# Reshaping a minibinder against STH1998

The surface this binder covers on UPF0297 protein STH1998, from Symbiobacterium thermophilum, is a patch of loops and helix where tyrosines sit among polar and charged side chains. A 92-residue minibinder meets it with its second and third helices. All structures and outcomes here are computed predictions, with no experiment behind them.

Target sequence: MPGTSDKTVYWRNKPEDRNPGEVLQKVYAALKEKGYSPIDQIVGYLLSGDPTYITSHMGARNLIRRIERDELLEELVRSYLEKLEE

Starting binder: GIRSAFDEIIDFIQNTKGLTPRQKRPMVSKLRPLRENAVAARANGEPAAFDEIIDDAEAAKGNVLKNSKSLEDKARVTELFDDLLALLRAQQ

This is the structural model for those sequences.
């Protein structure tokens, strides 16, 4: 029987604009370029669900709308925990 | 002008008892850079830059209104932001 790796390669390709890590990178860049505080605005969004915390610059507000907040939170937690194991 | 219209909003947000300090911080940390971006775009004669500035100002208005509890605060926020938005739209 083939292992799970066959299914992973075949089934797990997400577009960059729906990948939480890629979306977060683009949102961070847009906020920083316009001088907004990325921490204040992203945390404001996460706590409230209100995408108007996020600038429209570079399409960032529309990008953040394309992912669920729980997916974004999971990515943030995963990323931080992975750094602890390095 | 543009700077003073932003400053009136920031002063209102900072002084109102209808918002918590945790609510005020991201509102002010958004409005201050937006003010500087608007002032710079006007000084540089960049009317196309105001489309985005207006979108972010409209978003800030909605965010502050959503968090404001009293009708009195909502009325004042609407008045201040509508004055600001009129100045910004004149730059387009």
């Amino acid at each position: 029987m083939p292992g799970t790796s066959d299914k992973t390669v075949y089934w797990r390709n997400k577009p960059e604009d729906r990948n939480p890590g890629e979306v977060l990178q683009k949102v961070y860049a847009a906020l920083k370029e316009k001088g907004y505080s990325p921490i204040d605005q992203i945390v404001g969004y996460l706590l409230s669900g209100d995408p108007t915390y996020i600038t429209s610059h570079m399409g960032a507000r529309n990008l953040i709308r394309r992912i669920e907040r729980d997916e974004l939170l999971e990515e943030l937690v995963r990323s931080y925990l992975e750094k602890l194991e390095e | 002008g543009i700077r003073s219209a932003f400053d009136e909003i920031i002063d209102f947000i900072q002084n109102t008892k209808g918002l918590t300090p945790r609510q005020k911080r991201p509102m002010v940390s958004k409005l201050r850079p937006l003010r500087e971006n608007a002032v710079a775009a006007r000084a540089n004669g960049e009317p196309a830059a105001f489309d985005e500035i207006i979108d972010d100002a409209e978003a800030a208005k909605g965010n502050v209104l959503k968090n404001s509890k009293s009708l009195e605060d909502k009325a004042r926020v609407t008045e201040l932001f509508d004055d600001l938005l009129a100045l910004l739209r004149a730059q387009q």

Each candidate makes replacements in the binder and is compared with the reference, the best design so far.

## Lys30 to Val, Asp56 to Glu

On helix 2, Lys30 touches target Tyr36 and hydrogen-bonds to the Thr52 backbone. On helix 3, Asp56 bonds to target Tyr36, Thr55 and Ser56 and forms a salt bridge with Arg61. With Val30 and Glu56, the binder is predicted to grip worse.

Val30 trades its partners for target Gln41, Glu56 loses Tyr36, and binder Pro26 and Ser29 stop bonding to Gln41. The thinner hydrogen bonding may be responsible.

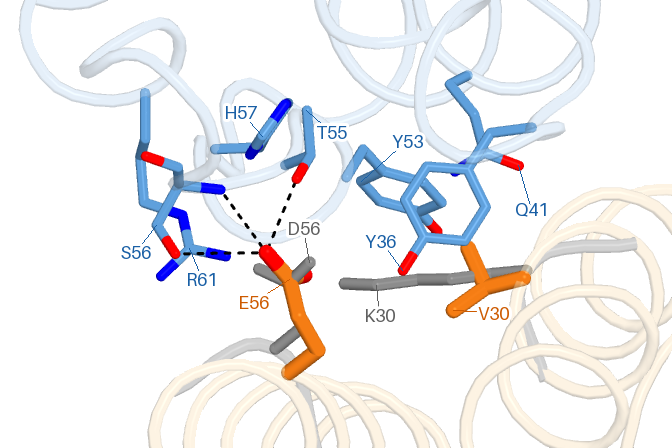
Asp56 to Glu and Lys30 to Val near target Tyr36, Gln41 and Arg61, with old side chains gray, new ones orange and target residues blue. These views use one predicted model apiece and draw its polar contacts as dashes; the description keeps to bonds found in a majority of the models.

## Asp55 to Trp, Ala59 to Gln, Asn63 to Trp

Along helix 3, Asp55 grazes target Ser56 and Arg61, Ala59 rests on target Thr52, and Asn63 engages target Asp50 and Tyr53. The model says these replacements likely diminish binding greatly.

No reliable pose emerges. The added bulk may be too much for this face.

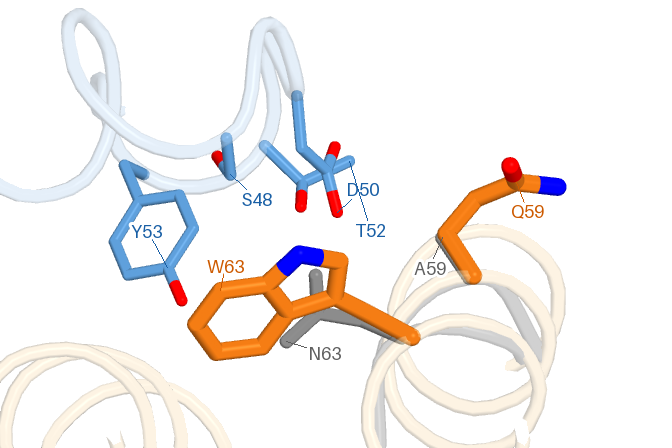
Asn63 to Trp and Ala59 to Gln near target Asp50, Thr52 and Tyr53, with the old binder laid onto the new pose.

## Glu52 to Ser, Asp55 to Tyr

Glu52, on helix 3, hydrogen-bonds to target His57, while Asp55 only skims the target. The computed call on this pair is strongly unfavorable.

The binder's placement becomes uncertain, so contacts cannot explain the result, though serine may be too short to reach the histidine.

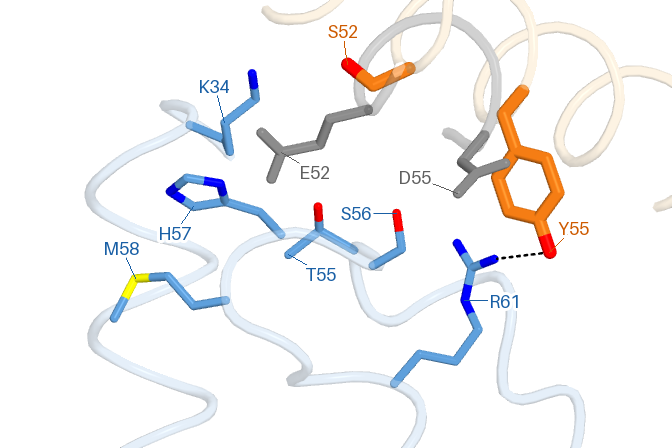
Glu52 to Ser and Asp55 to Tyr near target Ser56, His57 and Arg61.

## Asp55 to Glu, Ala59 to Ser

The lightly engaged Asp55 lengthens, and Ala59, against target Thr52, gains a hydroxyl. With these replacements, the modelled grip is worse.

Yet Glu55 bonds to target Ser56 and pairs with Arg61, while Ser59 bonds to target Arg61 and the Thr52 backbone. These gains leave the decline unexplained.

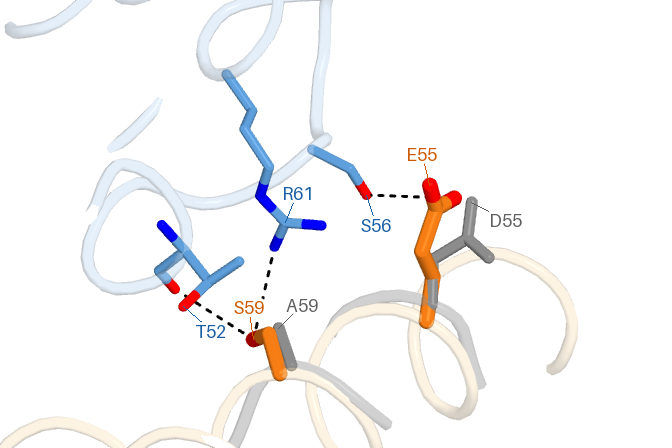
Asp55 to Glu and Ala59 to Ser beside target Thr52, Ser56 and Arg61.

## Ser29 to Gln, Leu34 to Asp, Asp56 to Gln

On helix 2, Ser29 hydrogen-bonds to target Asp40 and Gln41, and Leu34 brushes target Tyr36. Asp56 pairs with target Arg61. By the model's account, this candidate likely binds far more weakly.

Asp34 gains a bond to target Tyr36, but Gln29 loses serine's hydrogen bonds and neutral Gln56 cannot form the salt bridge. The losses plausibly outweigh the gain.

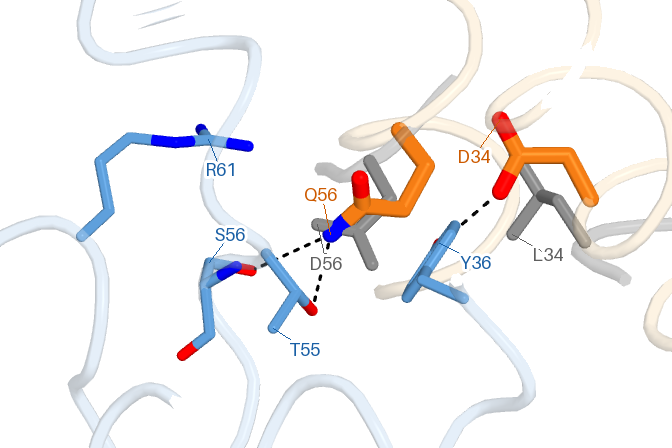
Asp56 to Gln and Leu34 to Asp near target Tyr36, Thr55 and Arg61.

## Pro26 to Arg, Asp55 to Ser, Ala59 to His

Pro26, on helix 2, nestles against target Asp40 and Tyr53. Asp55 sits at the interface's edge, and Ala59 meets target Thr52. The predicted verdict is strongly unfavorable.

The model finds no convincing arrangement, perhaps because arginine and histidine crowd places held by compact residues.

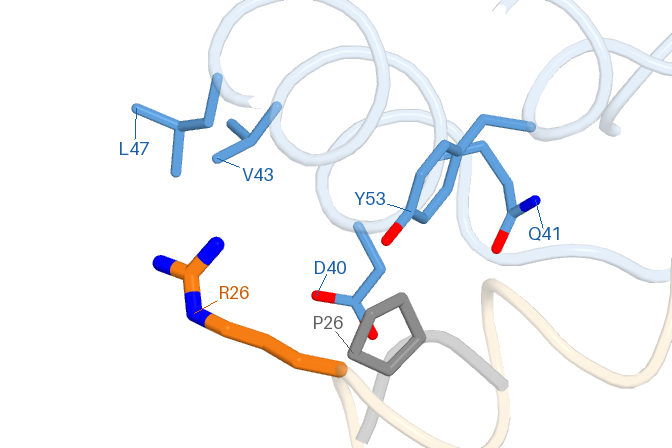
Pro26 to Arg near target Asp40, Gln41 and Tyr53.

## Asn37 to Gln, Asp56 to Glu

Asn37, on helix 2, bonds to the backbone of target Lys34, and Asp56 links target Tyr36, Thr55, Ser56 and Arg61. With each a carbon longer, the binder is expected to grip better.

Gln37 keeps the backbone bond, leans on target Lys34 and bonds to Tyr36, possibly compensating as Glu56 releases that tyrosine. This candidate becomes the reference.

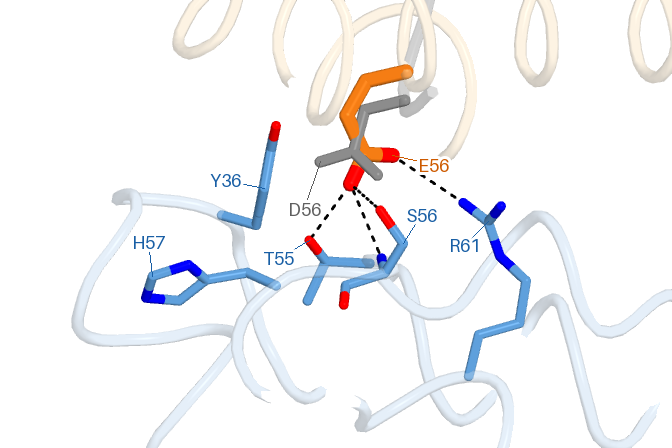
Asp56 to Glu among target Tyr36, Thr55, Ser56 and Arg61.

## Asp55 to Glu, Glu56 to Thr

In the new reference, Asp55 and Glu56 both bond to target Ser56 and form salt bridges with Arg61. The model suggests that replacing them sharply diminishes binding.

There is no trustworthy pose to inspect. Threonine is short and uncharged, so losing the acid at position 56 is a reasonable suspect.

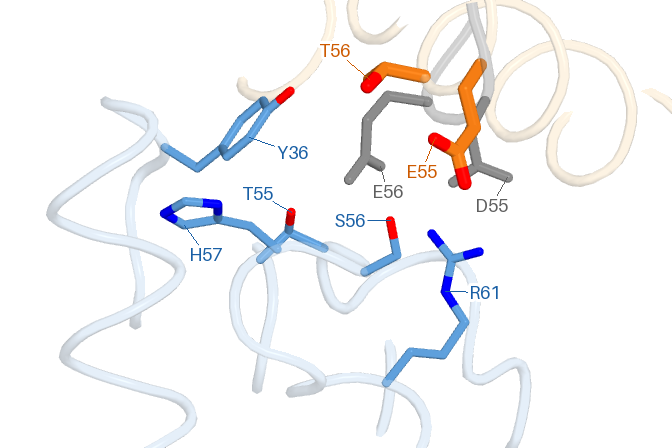
Glu56 to Thr and Asp55 to Glu near target Thr55, Ser56 and Arg61.

## Met27 to Lys, Lys30 to Phe

Met27, on helix 2, has no lasting target contact. Lys30 touches target Tyr36 and Thr52, close to the similarly positive Arg61. The computed call is favorable.

Lys27 bonds to target Tyr53, and Phe30 lies against target Tyr36 and Gln41. The ring probably supplies packing while removing charge repulsion, although neither replacement is tested alone. Both carry forward.

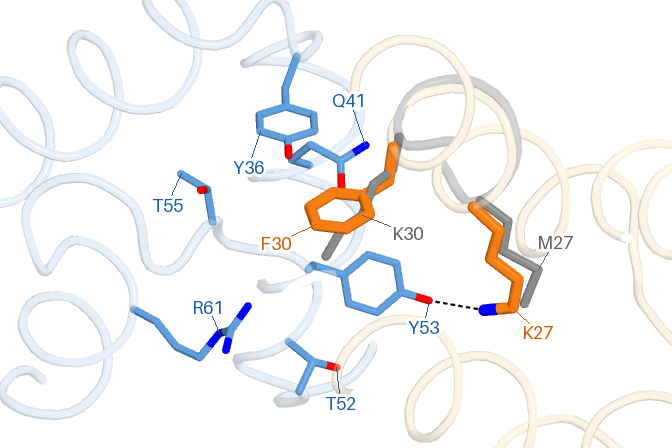
Lys30 to Phe and Met27 to Lys near target Tyr36, Gln41, Tyr53 and Arg61.

## Phe30 to Tyr, Asn67 to Leu

Phe30 contacts target Tyr36 and Gln41, while Asn67, on helix 3, grazes target Tyr53. With these replacements, the predicted grip weakens.

Both positions keep their partners, so the contacts offer no clear explanation.

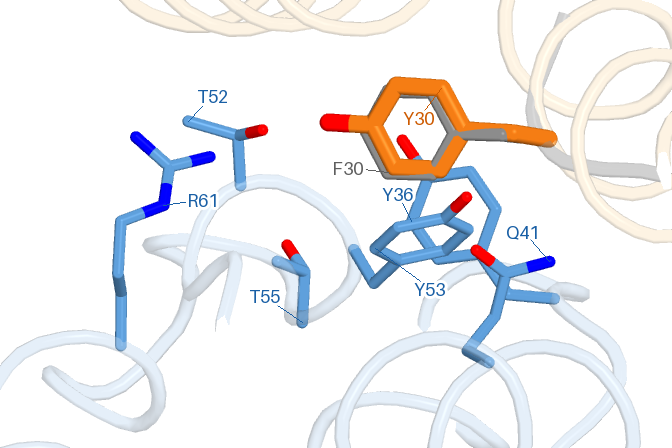
Phe30 to Tyr beside target Tyr36 and Gln41.

## Gln37 to Leu, Lys66 to Asn

Gln37 bonds to target Tyr36 and the Lys34 backbone, and Lys66, on helix 3, forms a salt bridge with target Asp50. According to the model, this pair likely diminishes binding.

Leu37 still touches target Lys34, but its side chain cannot hydrogen-bond. Asn66 reaches target Asp50 without a complementary charge. Either loss could matter.

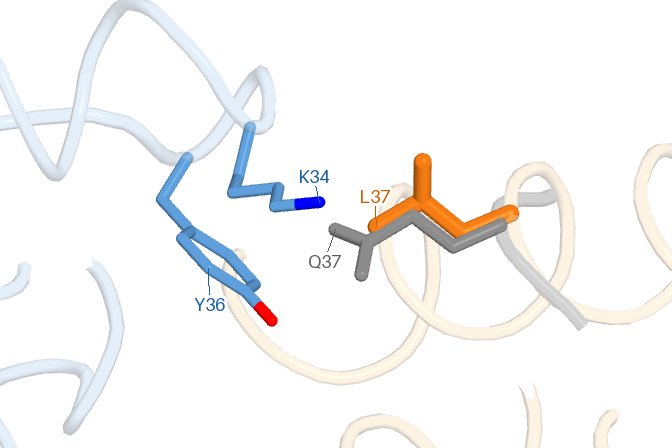
Gln37 to Leu beside target Lys34 and Tyr36.

## Ser29 to Tyr, Ala59 to Asn, Asn63 to Lys

Ser29 bonds to target Asp40, Ala59 rests on target Thr52, and Asn63 bonds to target Asp50 and Thr52. The prediction for enlarging all three is strongly unfavorable.

Tyr29 touches target Ser37 and Asp40 without hydrogen bonding, and Lys63 loses target Asp50. Bonds to target Tyr53 and His57 also vanish, suggesting that the larger residues disturb the wider fit.

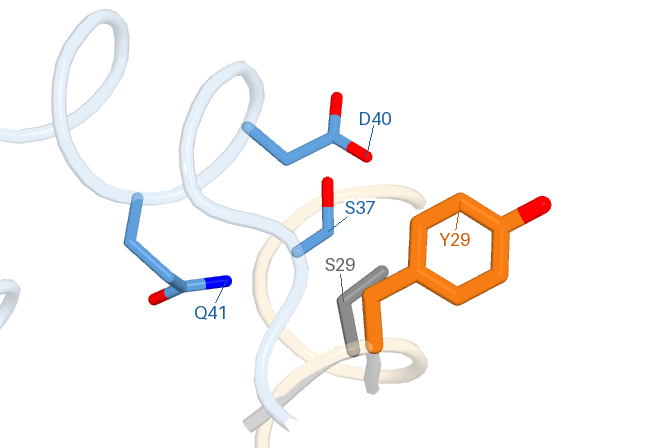
Ser29 to Tyr near target Ser37, Asp40 and Gln41.

## Asn15 to Ala, Phe30 to Val, Glu56 to Asp

Asn15, on helix 1, makes no consistent target contact. Phe30 meets target Tyr36 and Gln41, and Glu56 engages target Thr55, Ser56 and Arg61. With these replacements, the binder is modelled to grip worse.

Asp56 adds contacts with target Lys34 and Tyr36, while Lys27 releases target Tyr53. Val30 keeps the ring's partners, but its smaller surface may fill the space less well.

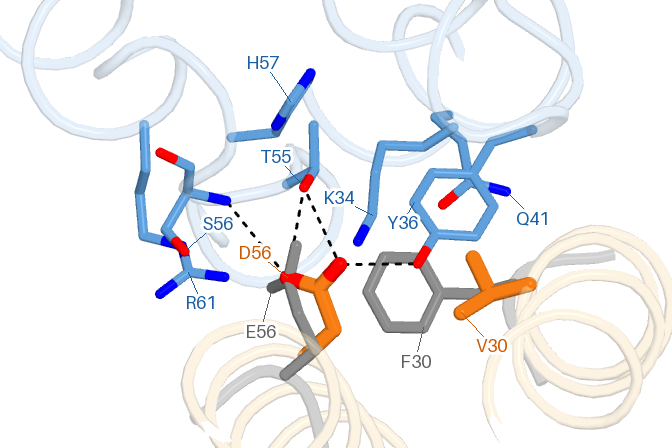
Glu56 to Asp and Phe30 to Val near target Lys34, Tyr36, Gln41 and Arg61.

## Phe30 to Trp, Glu52 to Asp, Asn67 to Val

Phe30 sits against target Tyr36 and Gln41, Glu52 holds target His57, and Asn67 brushes target Tyr53. The model indicates that binding likely diminishes.

Trp30 exchanges target Gln41 for Thr52 and Tyr53, Asp52 loses target His57, and Val67 finds no regular partner. An oversized ring, a shortened acid or both may be responsible.

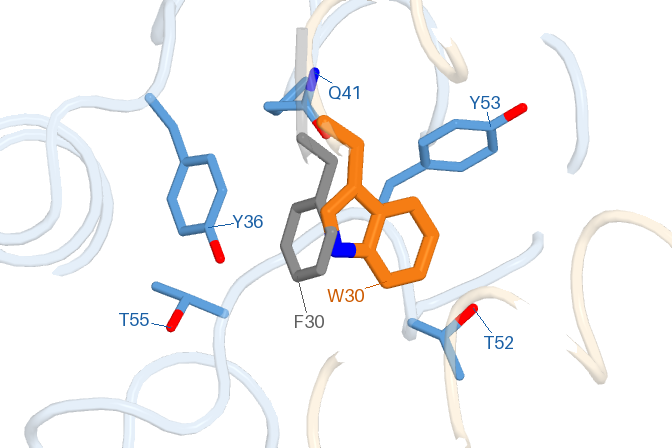
Phe30 to Trp among target Tyr36, Gln41, Thr52 and Tyr53.

## Gln37 to Asn, Arg42 to Ala, Glu56 to Asp

Gln37, touching target Lys34 and Tyr36, and Glu56, paired with target Arg61, return to their starting identities. Arg42, on helix 2, has no stable target contact. The computed call is slightly favorable.

Asp56 takes over the bond to target Tyr36 as Asn37 gives it up. Ser29 regains target Gln41, and Phe30 reaches target Thr55. The shorter pair may suit a binder carrying Phe30, though Ala42 could contribute indirectly. All three carry forward.

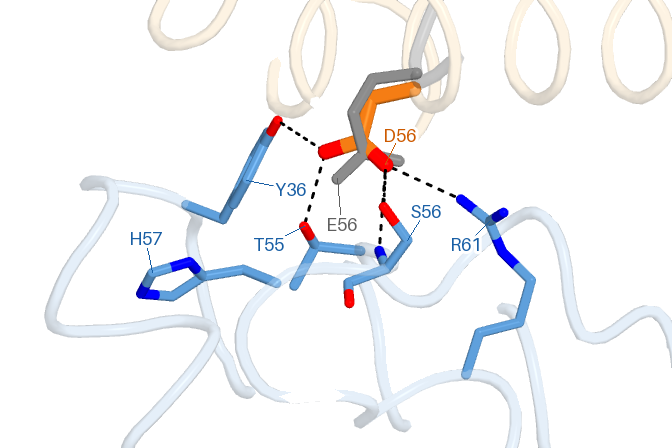
Glu56 to Asp among target Tyr36, Thr55, Ser56 and Arg61.

## Ser29 to Asn, Glu72 to Ala

Ser29 bonds to target Asp40 and Gln41, while Glu72, on helix 4, has no persistent target partner. With these replacements, the predicted grip is about the same.

Asn29 loses target Gln41 but keeps the bond to Asp40, which may be enough. The reference stays.

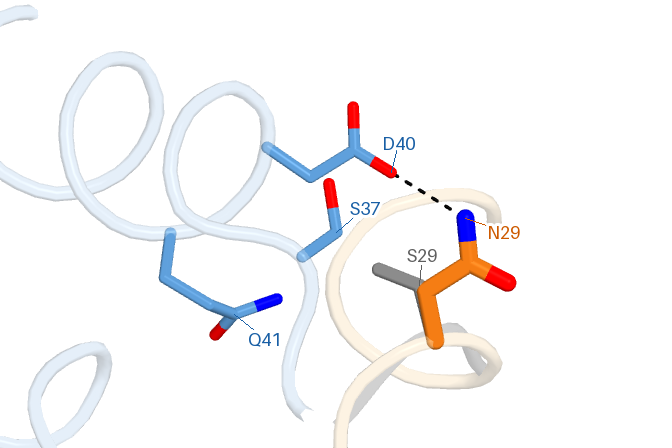
Ser29 to Asn near target Ser37, Asp40 and Gln41.

## The resulting binder

The best design comes from the candidate combining Gln37 to Asn, Arg42 to Ala and Glu56 to Asp. Its net differences from the start are Met27 to Lys, Lys30 to Phe and Arg42 to Ala. It is predicted to bind far better than the starting binder, with a confidently modelled interface.

Final sequence: GIRSAFDEIIDFIQNTKGLTPRQKRPKVSFLRPLRENAVAAAANGEPAAFDEIIDDAEAAKGNVLKNSKSLEDKARVTELFDDLLALLRAQQ

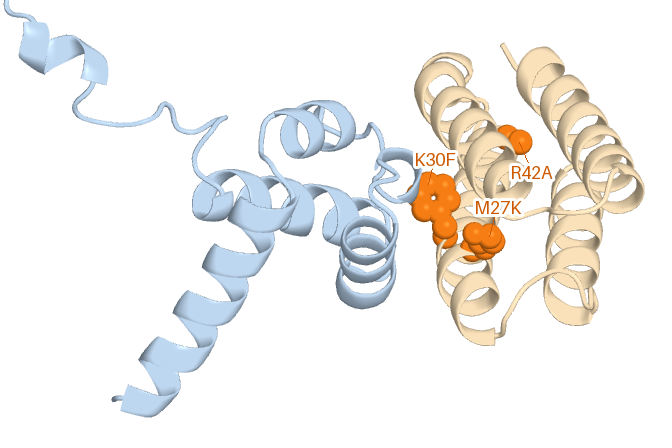
The final complex, with the target pale blue, the binder pale orange and side chains that differ from the start as orange spheres.

## What this target wants

On binder helix 2, the predictions favor phenylalanine at position 30, against target Tyr36, Gln41 and Thr55. Around it, they favor a small hydrogen-bonding residue at 29 facing target Asp40, and an amide at 37 for the target's Lys34 backbone. Binder Pro26 and Pro33 provide compact packing, and Arg25 pairs with target Asp40.

On helix 3, they favor an acid at 56, either Asp or Glu, for target Thr55, Ser56 and Arg61. Binder Asp55 supports it, Glu52 reaches target His57, and Ala59 and Asn63 fit the stretch around target Thr52.

The predictions discourage neutralizing position 56, shortening 52, enlarging 26, 55, 59 or 63, and exchanging Phe30 for Val, Tyr or Trp. Because replacements always come in groups, these preferences are inferences, and extra polar contacts alone do not guarantee better predicted binding.